Mutating a nanobody against a bacterial YEATS domain-containing protein

The target was a bacterial YEATS domain-containing protein: MPTKDSRYKIDQGYEYQGDDWWEWWIWIEADKEDLDIVDHVIYTLHPTFYEPVQTVKDREEKFKLLTEGWGTFTIHAKIVLQDSTEIPLKHKLHLAYPDGSENTE

The starting nanobody, numbered sequentially along the chain, was: QVQLQESGGGLVQAGGSLRLSCAASERTLSRYTMGWFRQAPGREREFLAQIGRIPRFTYYAESVKDRTTISRDNAKNTVYLEMNNLNADDTGIYFCAARRYQGAIRVDNADYWGQGTQVTVSS

The predicted pose of the binder on its target:
């Protein structure tokens, strides 16, 4: 069974837009050498997204995915290394209002 | 309570372009994902493009993405569709659609539809 790999983690940012709506983004945080051996990342978002399974190859932006929405959910990622090794990650999306209160939906 | 009205249809020569607008009577479009669909006679309504509440998030049907642009101007409460290099297969009624939530707009989940505007491509 695959195990959590400590070299890589999903990190996030967001910006509240009003009316229970956020611009948000995720990326892979790791040391330069560990990022350099990643071929691509496959993110799986909530099924309601336009393209819920997205392959991201942009190493220069740390395999960043930028989108919008209102709901929170668990994001799954598969890091695919240049030797074809696959490393699974997951991240619970966190979105907060300007007053610091959390969106738990 | 969103009333959508398309404009800019009509007769277009093959190889030409269409520029359509979709406007609402109120300031409500900024809270909606907006999309464009079309329907040829005897066929099902076909997705063309959609634009998020944040305008940078655009999505296109693969068959038209190389010649199609969706945009919006929330201050004017208007959504636009531009399509170039038209051919006879582009003839049909073009509809705008609005959906409150993120994700793909489909015929079965759109919250509001416009009345449609006819585009006819002649050679």
């Amino acid at each position: 069974m695959p195990t959590k790999d400590s070299r890589y983690k999903i990190d996030q940012g967001y910006e509240y837009q009003g009316d229970d709506w956020w611009e948000w983004w995720i990326w892979i945080e790791a040391d330069k050498e560990d990022l350099d051996i990643v071929d691509h990342v496959i993110y799986t978002l909530h099924p309601t997204f336009y393209e819920p399974v997205q392959t991201v190859k942009d190493r220069e932006e740390k395999f960043k995915l930028l989108t919008e929405g209102w709901g929170t959910f668990t994001i799954h990622a598969k890091i695919v290394l240049q030797d074809s090794t696959e490393i699974p990650l997951k991240h619970k999306l966190h979105l907060a209002y300007p007053d610091g209160s959390e969106n738990t939906e | 309570q969103v009333q959508l009205q398309e404009s800019g249809g009509g007769l277009v020569q093959a190889g030409g372009s269409l520029r359509l607008s979709c406007a609402a009577s109120e300031r409500t479009l900024s809270r909606y994902t907006m999309g464009w669909f079309r329907q040829a006679p005897g066929r099902e309504r076909e997705f063309l493009a959609q634009i998020g509440r944040i305008p940078r998030f655009t999505y296109y049907a693969e068959s038209v993405k190389d010649r199609t642009t969706i945009s919006r101007d929330n201050a004017k409460n208007t959504v636009y569709l531009e399509m170039n290099n038209l051919n006879a297969d582009d003839t049909g009624i073009y509809f705008c659609a609005a959906r409150r939530y993120q994700g793909a707009i489909r015929v079965d989940n759109a919250d509001y539809w416009g009345q449609g505007t006819q585009v006819t491509v002649s050679s």

All structures and binding effects described here were computed, and experiments might show otherwise.

The first step changed the binder's Ile54 to Phe and Arg100 to Gln. Ile54, in CDR2, lay against target Gln17, Trp21, Glu23 and Glu68, with a backbone hydrogen bond to Glu68, while Arg100, in CDR3, only grazed Trp21. The pair seemed very unfavorable to predicted binding, and the nanobody could no longer be placed reliably. A phenyl ring may have been too bulky there, though either mutation could have been responsible.

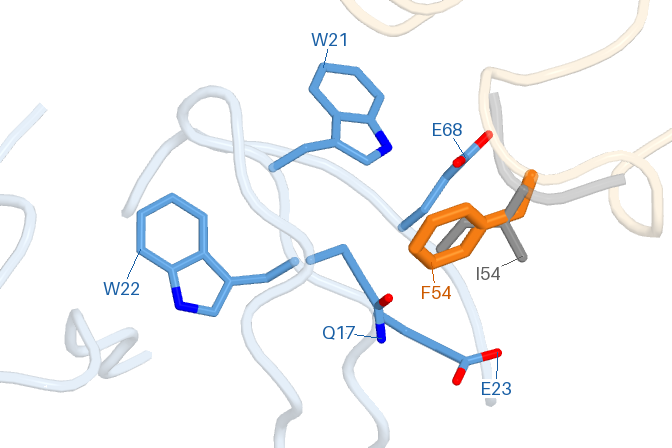
Ile54 to Phe beside target Gln17, Trp21, Glu23 and Glu68, with the old side chain gray, the new one orange and target residues blue. Throughout, dashed lines are the polar contacts of just the one model drawn; some don't hold up in repeat predictions, and the text doesn't count them.

Next came Arg53 to Trp in CDR2. The arginine rested on target Trp21 and hydrogen-bonded through its backbone to Glu68. This variant was expected to bind far less tightly than the starting design. No dependable complex emerged, so there were no contacts to explain the loss.

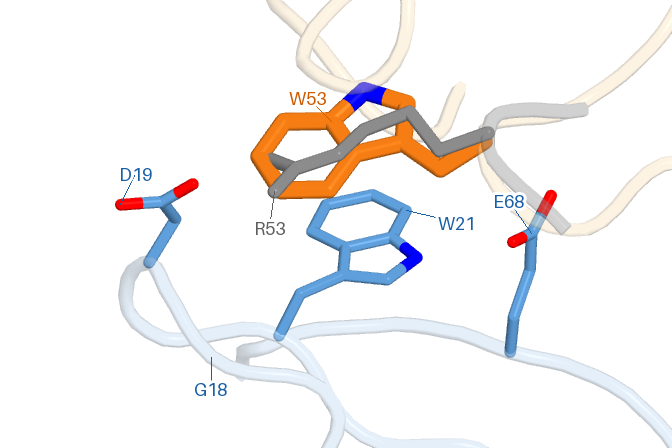
Arg53 to Trp, near target Asp19, Trp21 and Glu68.

The third step changed Tyr59 to Arg, replacing a CDR2 ring that leaned on target Tyr50. The predicted result was weaker binding. Arg59 still reached that tyrosine, but the binder's Phe47 and Gln50 lost touch with it, suggesting that the ring had helped hold this cluster together.

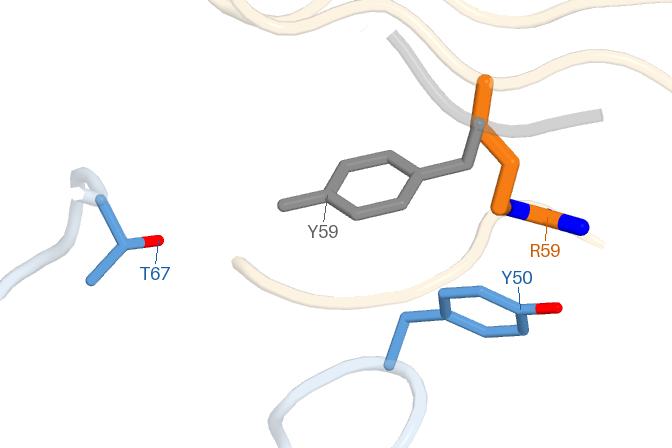
Tyr59 to Arg, with target Tyr50 and Thr67.

Arg53 to Thr was then paired with Ala104 to Gln. Arg53 met target Trp21 and Glu68, and Ala104, in CDR3, sat against target Tyr50. With both mutations, the nanobody was predicted to rank far below the start, and its position became uncertain. Threonine may have covered too little of Trp21, or glutamine may have crowded Tyr50.

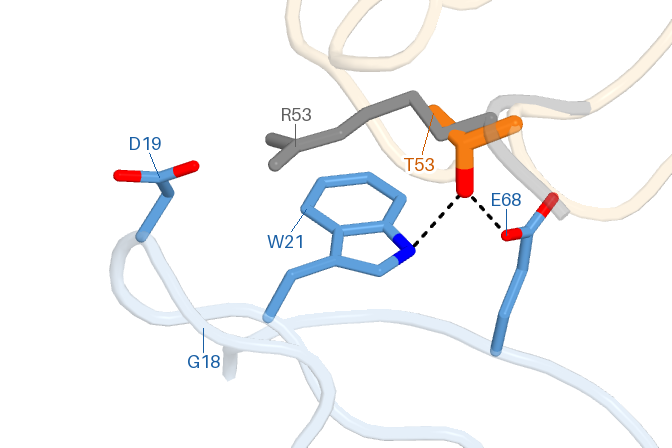
Arg53 to Thr, beside target Asp19, Trp21 and Glu68.

The fifth step combined Phe57 to His in CDR2 with Gln102 to Phe in CDR3. Phe57 spanned the target's strand residues Glu23, Leu66, Thr67 and Glu68. Gln102 touched target Trp21, Phe49, Gly69 and Trp70, hydrogen-bonding to the last. The combination appeared unfavorable to modelled binding. His57 kept most of the packing and hydrogen-bonded to Glu23, while Phe102 stayed among the aromatics but lost Gly69 and the bond to Trp70. That lost bond, or the smaller, more polar ring at 57, could account for the decline.

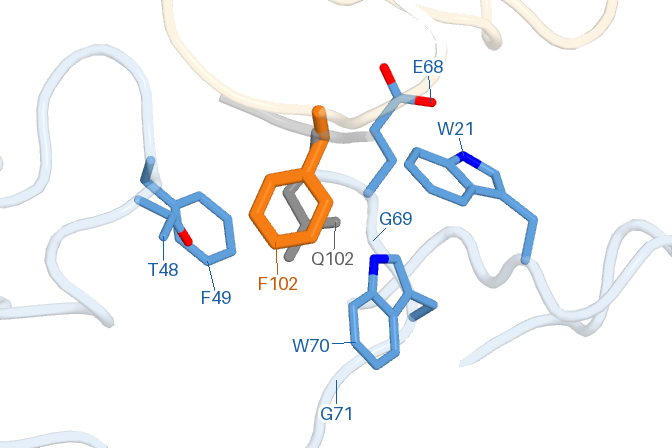
Gln102 to Phe, among target Trp21, Phe49, Gly69 and Trp70.

Arg31 to Lys and Phe57 to Trp followed. Arg31, in CDR1, formed a salt bridge with target Asp19, and Phe57 covered the strand surface around target Leu66. The variant was expected to bind much more weakly than the start, and it had no well-defined placement. Both swaps kept the general chemistry, so reach or shape probably mattered at one site or both.

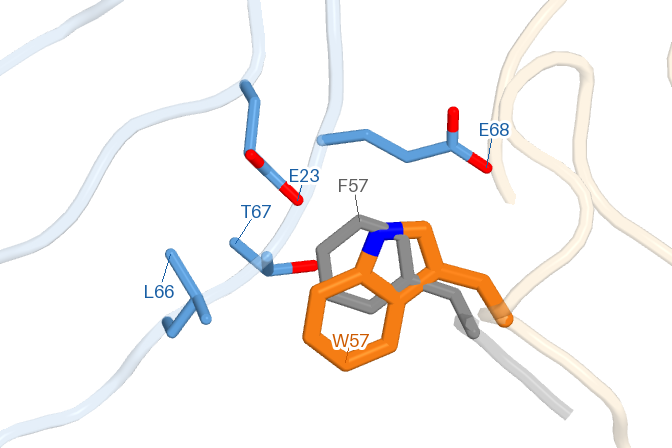
Phe57 to Trp, with target Glu23, Leu66, Thr67 and Glu68.

The seventh step changed Gly52 to Asn, at a CDR2 position that just brushed target Glu68. The computed result was a large loss of binding, with no credible complex. Glycine may have allowed a close approach or loop conformation that a side chain disturbed.

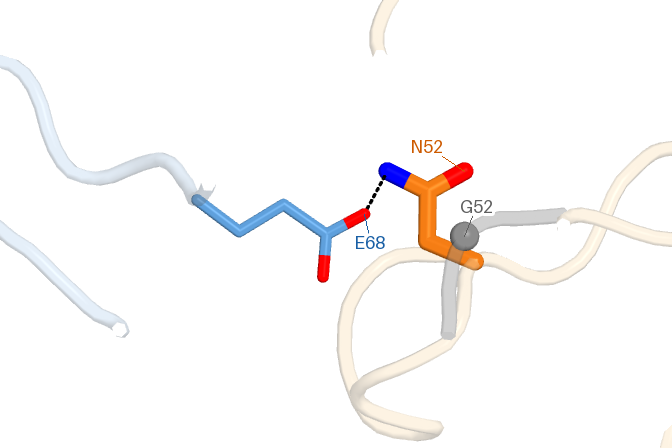
Gly52 to Asn, next to target Glu68.

Arg53 to Asp then came with Phe57 to Arg, altering the CDR2 residues that lay on target Trp21 and the Leu66 to Glu68 stretch, respectively. This nanobody ranked far below the start as a predicted binder and found no clear orientation. Aspartate may have been repelled by target Asp19, and arginine may have been a poor substitute for a flat ring.

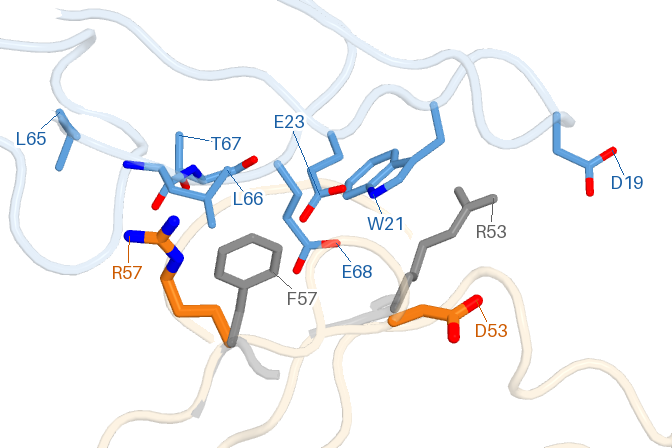
Phe57 to Arg and Arg53 to Asp, overlaid on the earlier design's pose, with target Asp19, Trp21, Glu23, Leu66 and Glu68.

The ninth step paired Phe57 to Arg with Ala104 to Val. The old residues touched the target's strands and its Tyr50, respectively. These mutations seemed strongly unfavorable to predicted binding and left the arrangement unresolved. Loss of the ring was a plausible cause, but so was the added bulk at 104.

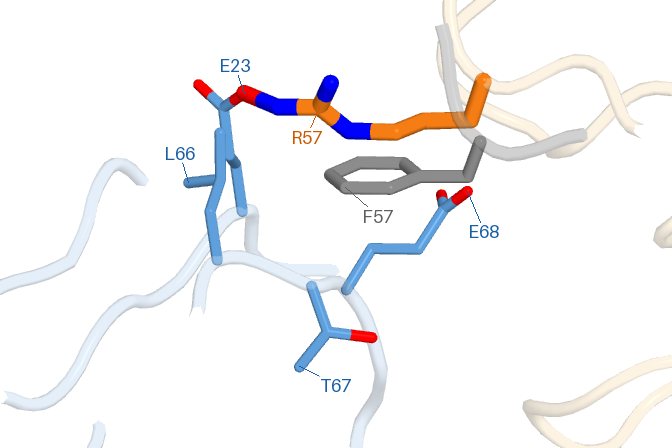
Phe57 to Arg, beside target Glu23, Leu66, Thr67 and Glu68.

The binder next took Gln50 to Tyr and Phe57 to Leu, both in CDR2. Gln50 touched the target's Tyr50, and Phe57 lay across target Glu23 and Leu66 to Glu68. The variant was expected to bind far less tightly than the start. Without a trustworthy complex, crowding by the new tyrosine could not be distinguished from poorer packing by leucine.

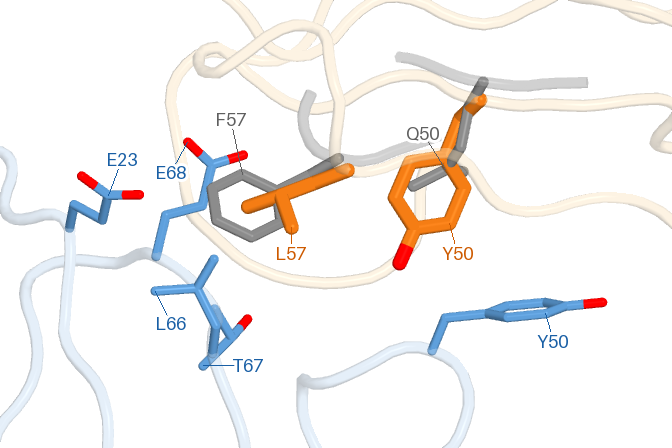
Phe57 to Leu and Gln50 to Tyr, with target Glu23, Tyr50, Leu66 and Glu68.

The eleventh step changed Ile54 to Thr, at the CDR2 position nestled among target Gln17, Trp21, Glu23 and Glu68. The predicted result was a loss of binding. Thr54 kept the backbone bond to Glu68 and added another hydrogen bond to it, and binder Arg56 reached target Leu66, but the isoleucine's packing disappeared. Apparently a polar contact did not repay the lost nonpolar surface.

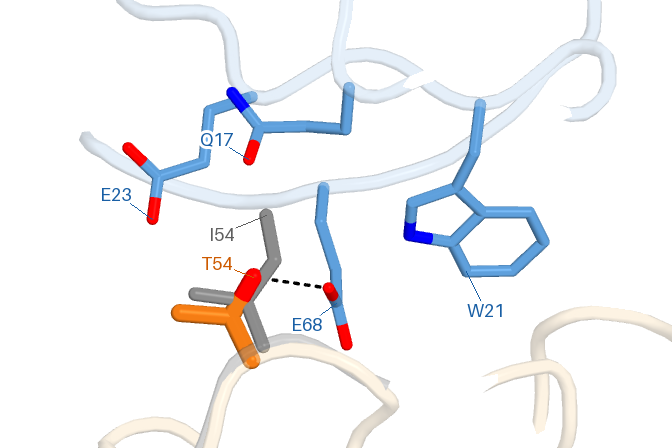
Ile54 to Thr, among target Gln17, Trp21, Glu23 and Glu68.

Arg53 to Gly was then tried with Gly103 to Asp. Arg53 covered target Trp21, while Gly103, in CDR3, skimmed target Thr48, Phe49 and Tyr50. The nanobody was predicted to rank below the start. Gly53 retained the backbone bond to Glu68 but lost Trp21. Asp103 touched and hydrogen-bonded to Thr48, while binder Gln102 stopped packing against Trp70. The lost tryptophan contacts may have outweighed the new bond.

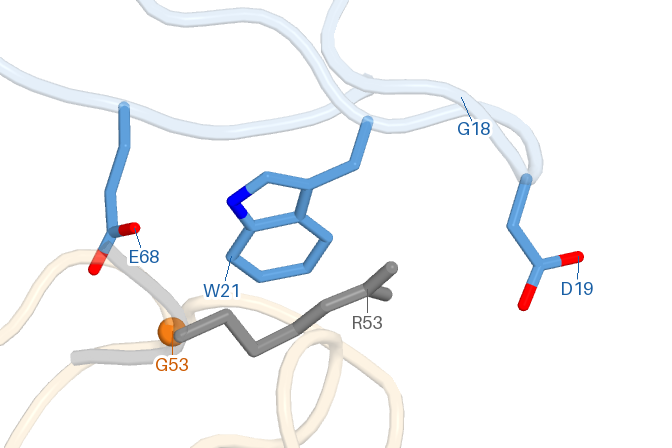
Arg53 to Gly, near target Asp19, Trp21 and Glu68.

The thirteenth step joined Gly52 to Glu with Tyr59 to Phe, at CDR2 positions beside target Glu68 and on target Tyr50, respectively. The pair seemed unfavorable to computed binding. Phe59 preserved the tyrosine contact, but Glu52 pressed its negative charge against Glu68. Binder Arg53 lost its backbone bond to that residue, and the CDR3 contacts shifted. Charge repulsion was the likelier cause, although it was not tested alone.

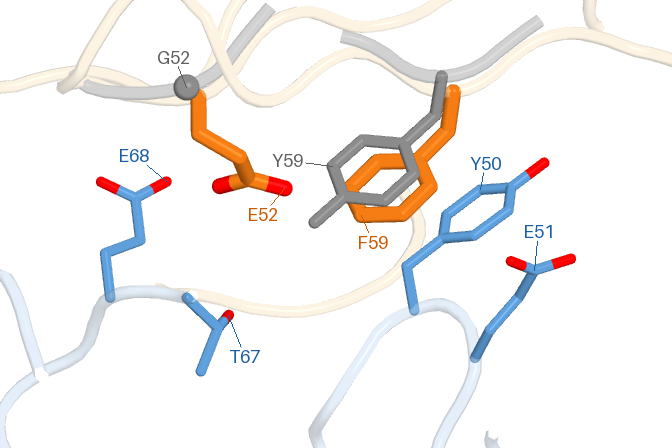
Tyr59 to Phe and Gly52 to Glu, with target Tyr50, Glu51, Thr67 and Glu68.

Gly52 to Lys followed, together with Gln102 to Phe. The glycine hardly met target Glu68, and the glutamine hydrogen-bonded to target Trp70. This variant was expected to bind much less tightly than the start, still the best design so far, and could not be positioned with confidence. Since every variant with a side chain at 52 had fared worse, whatever its charge, space or backbone geometry may have been the constraint.

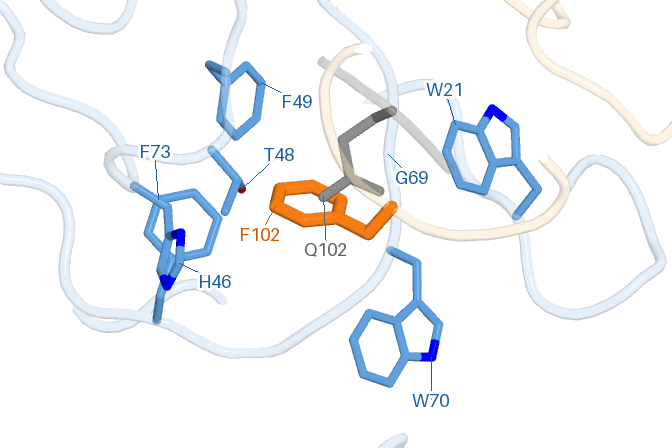
Gln102 to Phe, surrounded by target Trp21, His46, Phe49, Trp70 and Phe73.

The fifteenth step changed Arg99 to Leu, at a CDR3 position with no persistent target contact. The predicted result was improved binding, and the mutation was carried forward. Leu99 made no lasting contact either, while binder Tyr101 lost target Trp70 and binder Gln102 lost target Gly69. The contacts did not explain the gain, which might have come from within the loop.

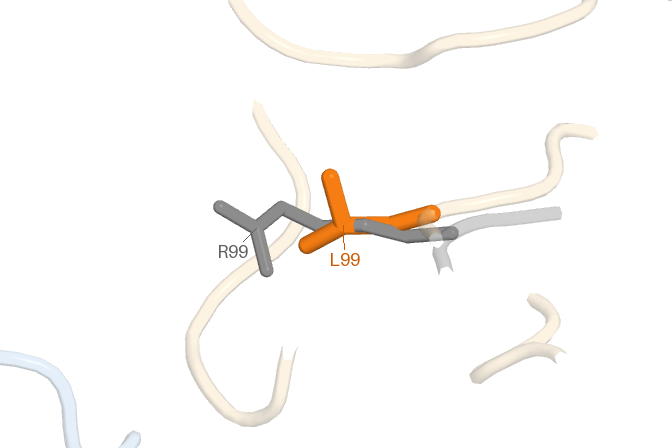
Arg99 to Leu, with no target residue near enough to show.

On the Leu99 design, Arg53 to Gln was combined with Arg56 to Leu. Arg53 now hydrogen-bonded to the backbone of target Asp19 besides meeting Trp21 and Glu68. Arg56, also in CDR2, formed a salt bridge with target Glu23 and touched Leu66. The variant ranked far below the best design so far in predicted binding and had no reliable placement. Removing two positive charges probably spoiled the match to this acidic surface.

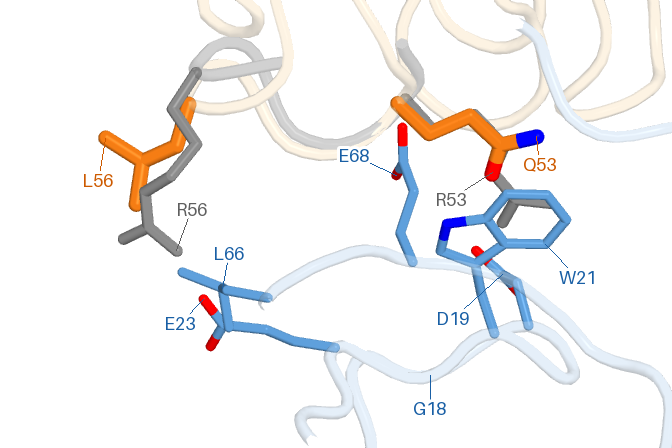
Arg53 to Gln and Arg56 to Leu, with target Asp19, Trp21, Glu23, Leu66 and Glu68.

The seventeenth step introduced Tyr101 to Arg and Gly103 to Arg in CDR3. Tyr101 no longer had a consistent partner, and Gly103 only brushed target Thr48, Phe49 and Tyr50. The pair appeared favorable to modelled binding, and both were kept. Arg101 lay against target Trp70 and formed a salt bridge with Glu105. Arg103 fitted against Thr48, Phe49 and Trp70, hydrogen-bonding to Thr48 and the Trp70 backbone. The binder's Tyr60 and Ala104 gained backbone bonds to target Tyr50 and Thr48, respectively, although its Gln50 left Tyr50 and its Ile54 and Gln102 left Trp21. Arginine plausibly suited these loops because it can lie along aromatic rings while donating hydrogen bonds, but the credit belonged to the pair.

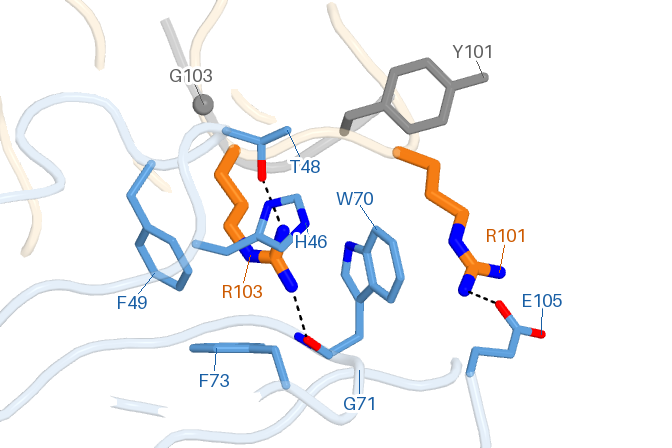
Gly103 to Arg and Tyr101 to Arg, with target Thr48, Phe49, Trp70 and Glu105.

That design then received Arg53 to Trp and Arg103 to Ser. Arg53 engaged target Asp19, Trp21 and Glu68, and Arg103 bridged Thr48, Phe49 and Trp70. The variant was expected to bind less tightly than the best design so far. This time Trp53 was accommodated, resting on Asp19 and Trp21 and keeping the bond to Glu68, though not the one to Asp19. Ser103 touched only Phe49. The missing hydrogen bonds and reduced packing at 103 likely cost more than a new backbone bond from binder Arg101 to Trp70 returned.

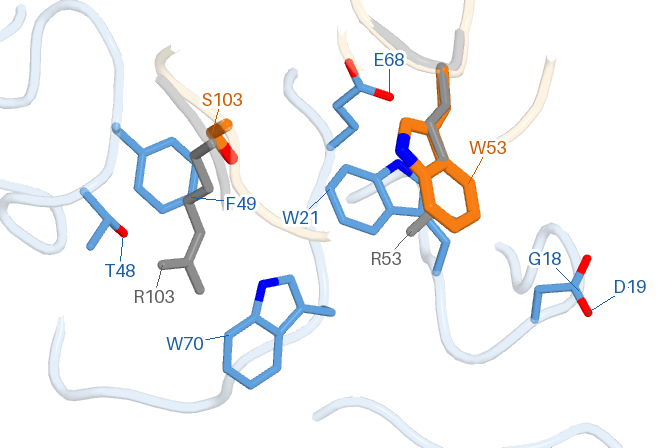
Arg103 to Ser and Arg53 to Trp, with target Asp19, Trp21, Thr48, Phe49 and Trp70.

The nineteenth step changed Thr33 to Ile in CDR1 and Arg56 to Lys in CDR2. Thr33 had no regular target contact, while Arg56 paired with target Glu23 and touched Leu66. The predicted result was an improvement over the best design so far, and both mutations were retained. Ile33 reached target Trp21, and Lys56 kept the salt bridge while giving up Leu66. Added nonpolar cover on Trp21 was a reasonable explanation, though neither mutation was tried separately.

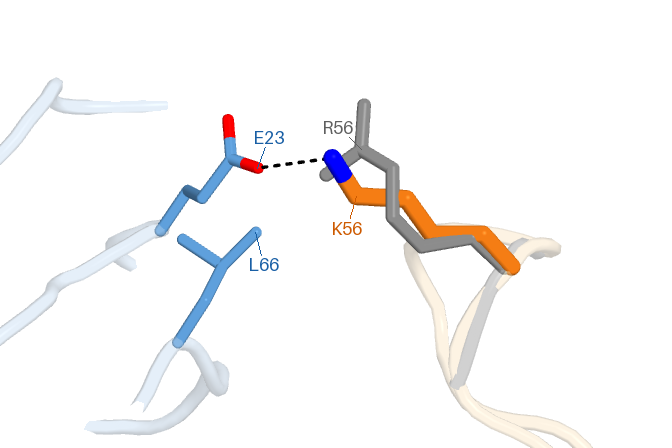
Arg56 to Lys, beside target Glu23 and Leu66.

The best design overall carried Thr33 to Ile, Arg56 to Lys, Arg99 to Leu, Tyr101 to Arg and Gly103 to Arg. It had a confidently modelled interface and was predicted to bind far better than the start.

Its sequence was: QVQLQESGGGLVQAGGSLRLSCAASERTLSRYIMGWFRQAPGREREFLAQIGRIPKFTYYAESVKDRTTISRDNAKNTVYLEMNNLNADDTGIYFCAALRRQRAIRVDNADYWGQGTQVTVSS

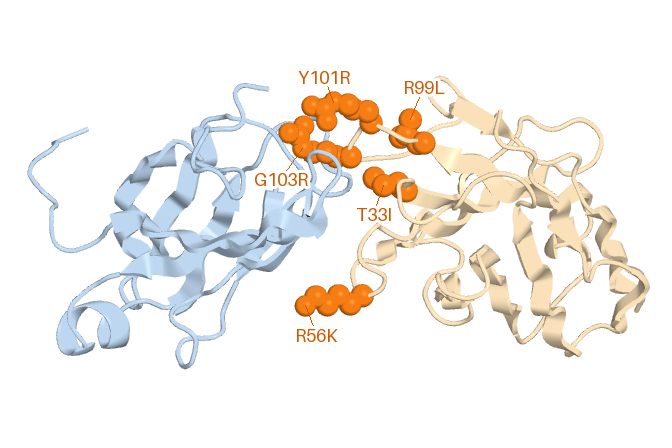
The whole final complex, with the target pale blue, the binder pale orange and side chains that differ from the start as orange spheres.

Overall, the predictions favored a binder that met this target's acidic residues with positive charge and covered its aromatic rings. On the acidic face, that meant binder Arg31 and Arg53 at target Asp19, lysine or arginine at 56 for Glu23, and Ile33 and Arg53 against Trp21. Binder Ile54 and Phe57 supplied nonpolar packing on the strands, while the backbone at 53 and 54 held target Glu68. Around target Tyr50, the favored arrangement used binder rings at 47 and 59, the Tyr60 backbone and a small Ala104. Binder Arg103 tied target Thr48, Phe49 and Trp70 together. Its companion Arg101 showed no steady contact in the final complex, nor did the beneficial Leu99.

The predictions argued against adding a side chain at binder position 52, making 54 polar or trading the ring at 59 for arginine. Every variant that replaced Arg53, Phe57 or Ala104 also fared worse, although the latter two were only ever changed alongside another residue. A new hydrogen bond was generally a poor bargain when it came with the loss of packing against the target's strands or tryptophans and nothing replaced that packing.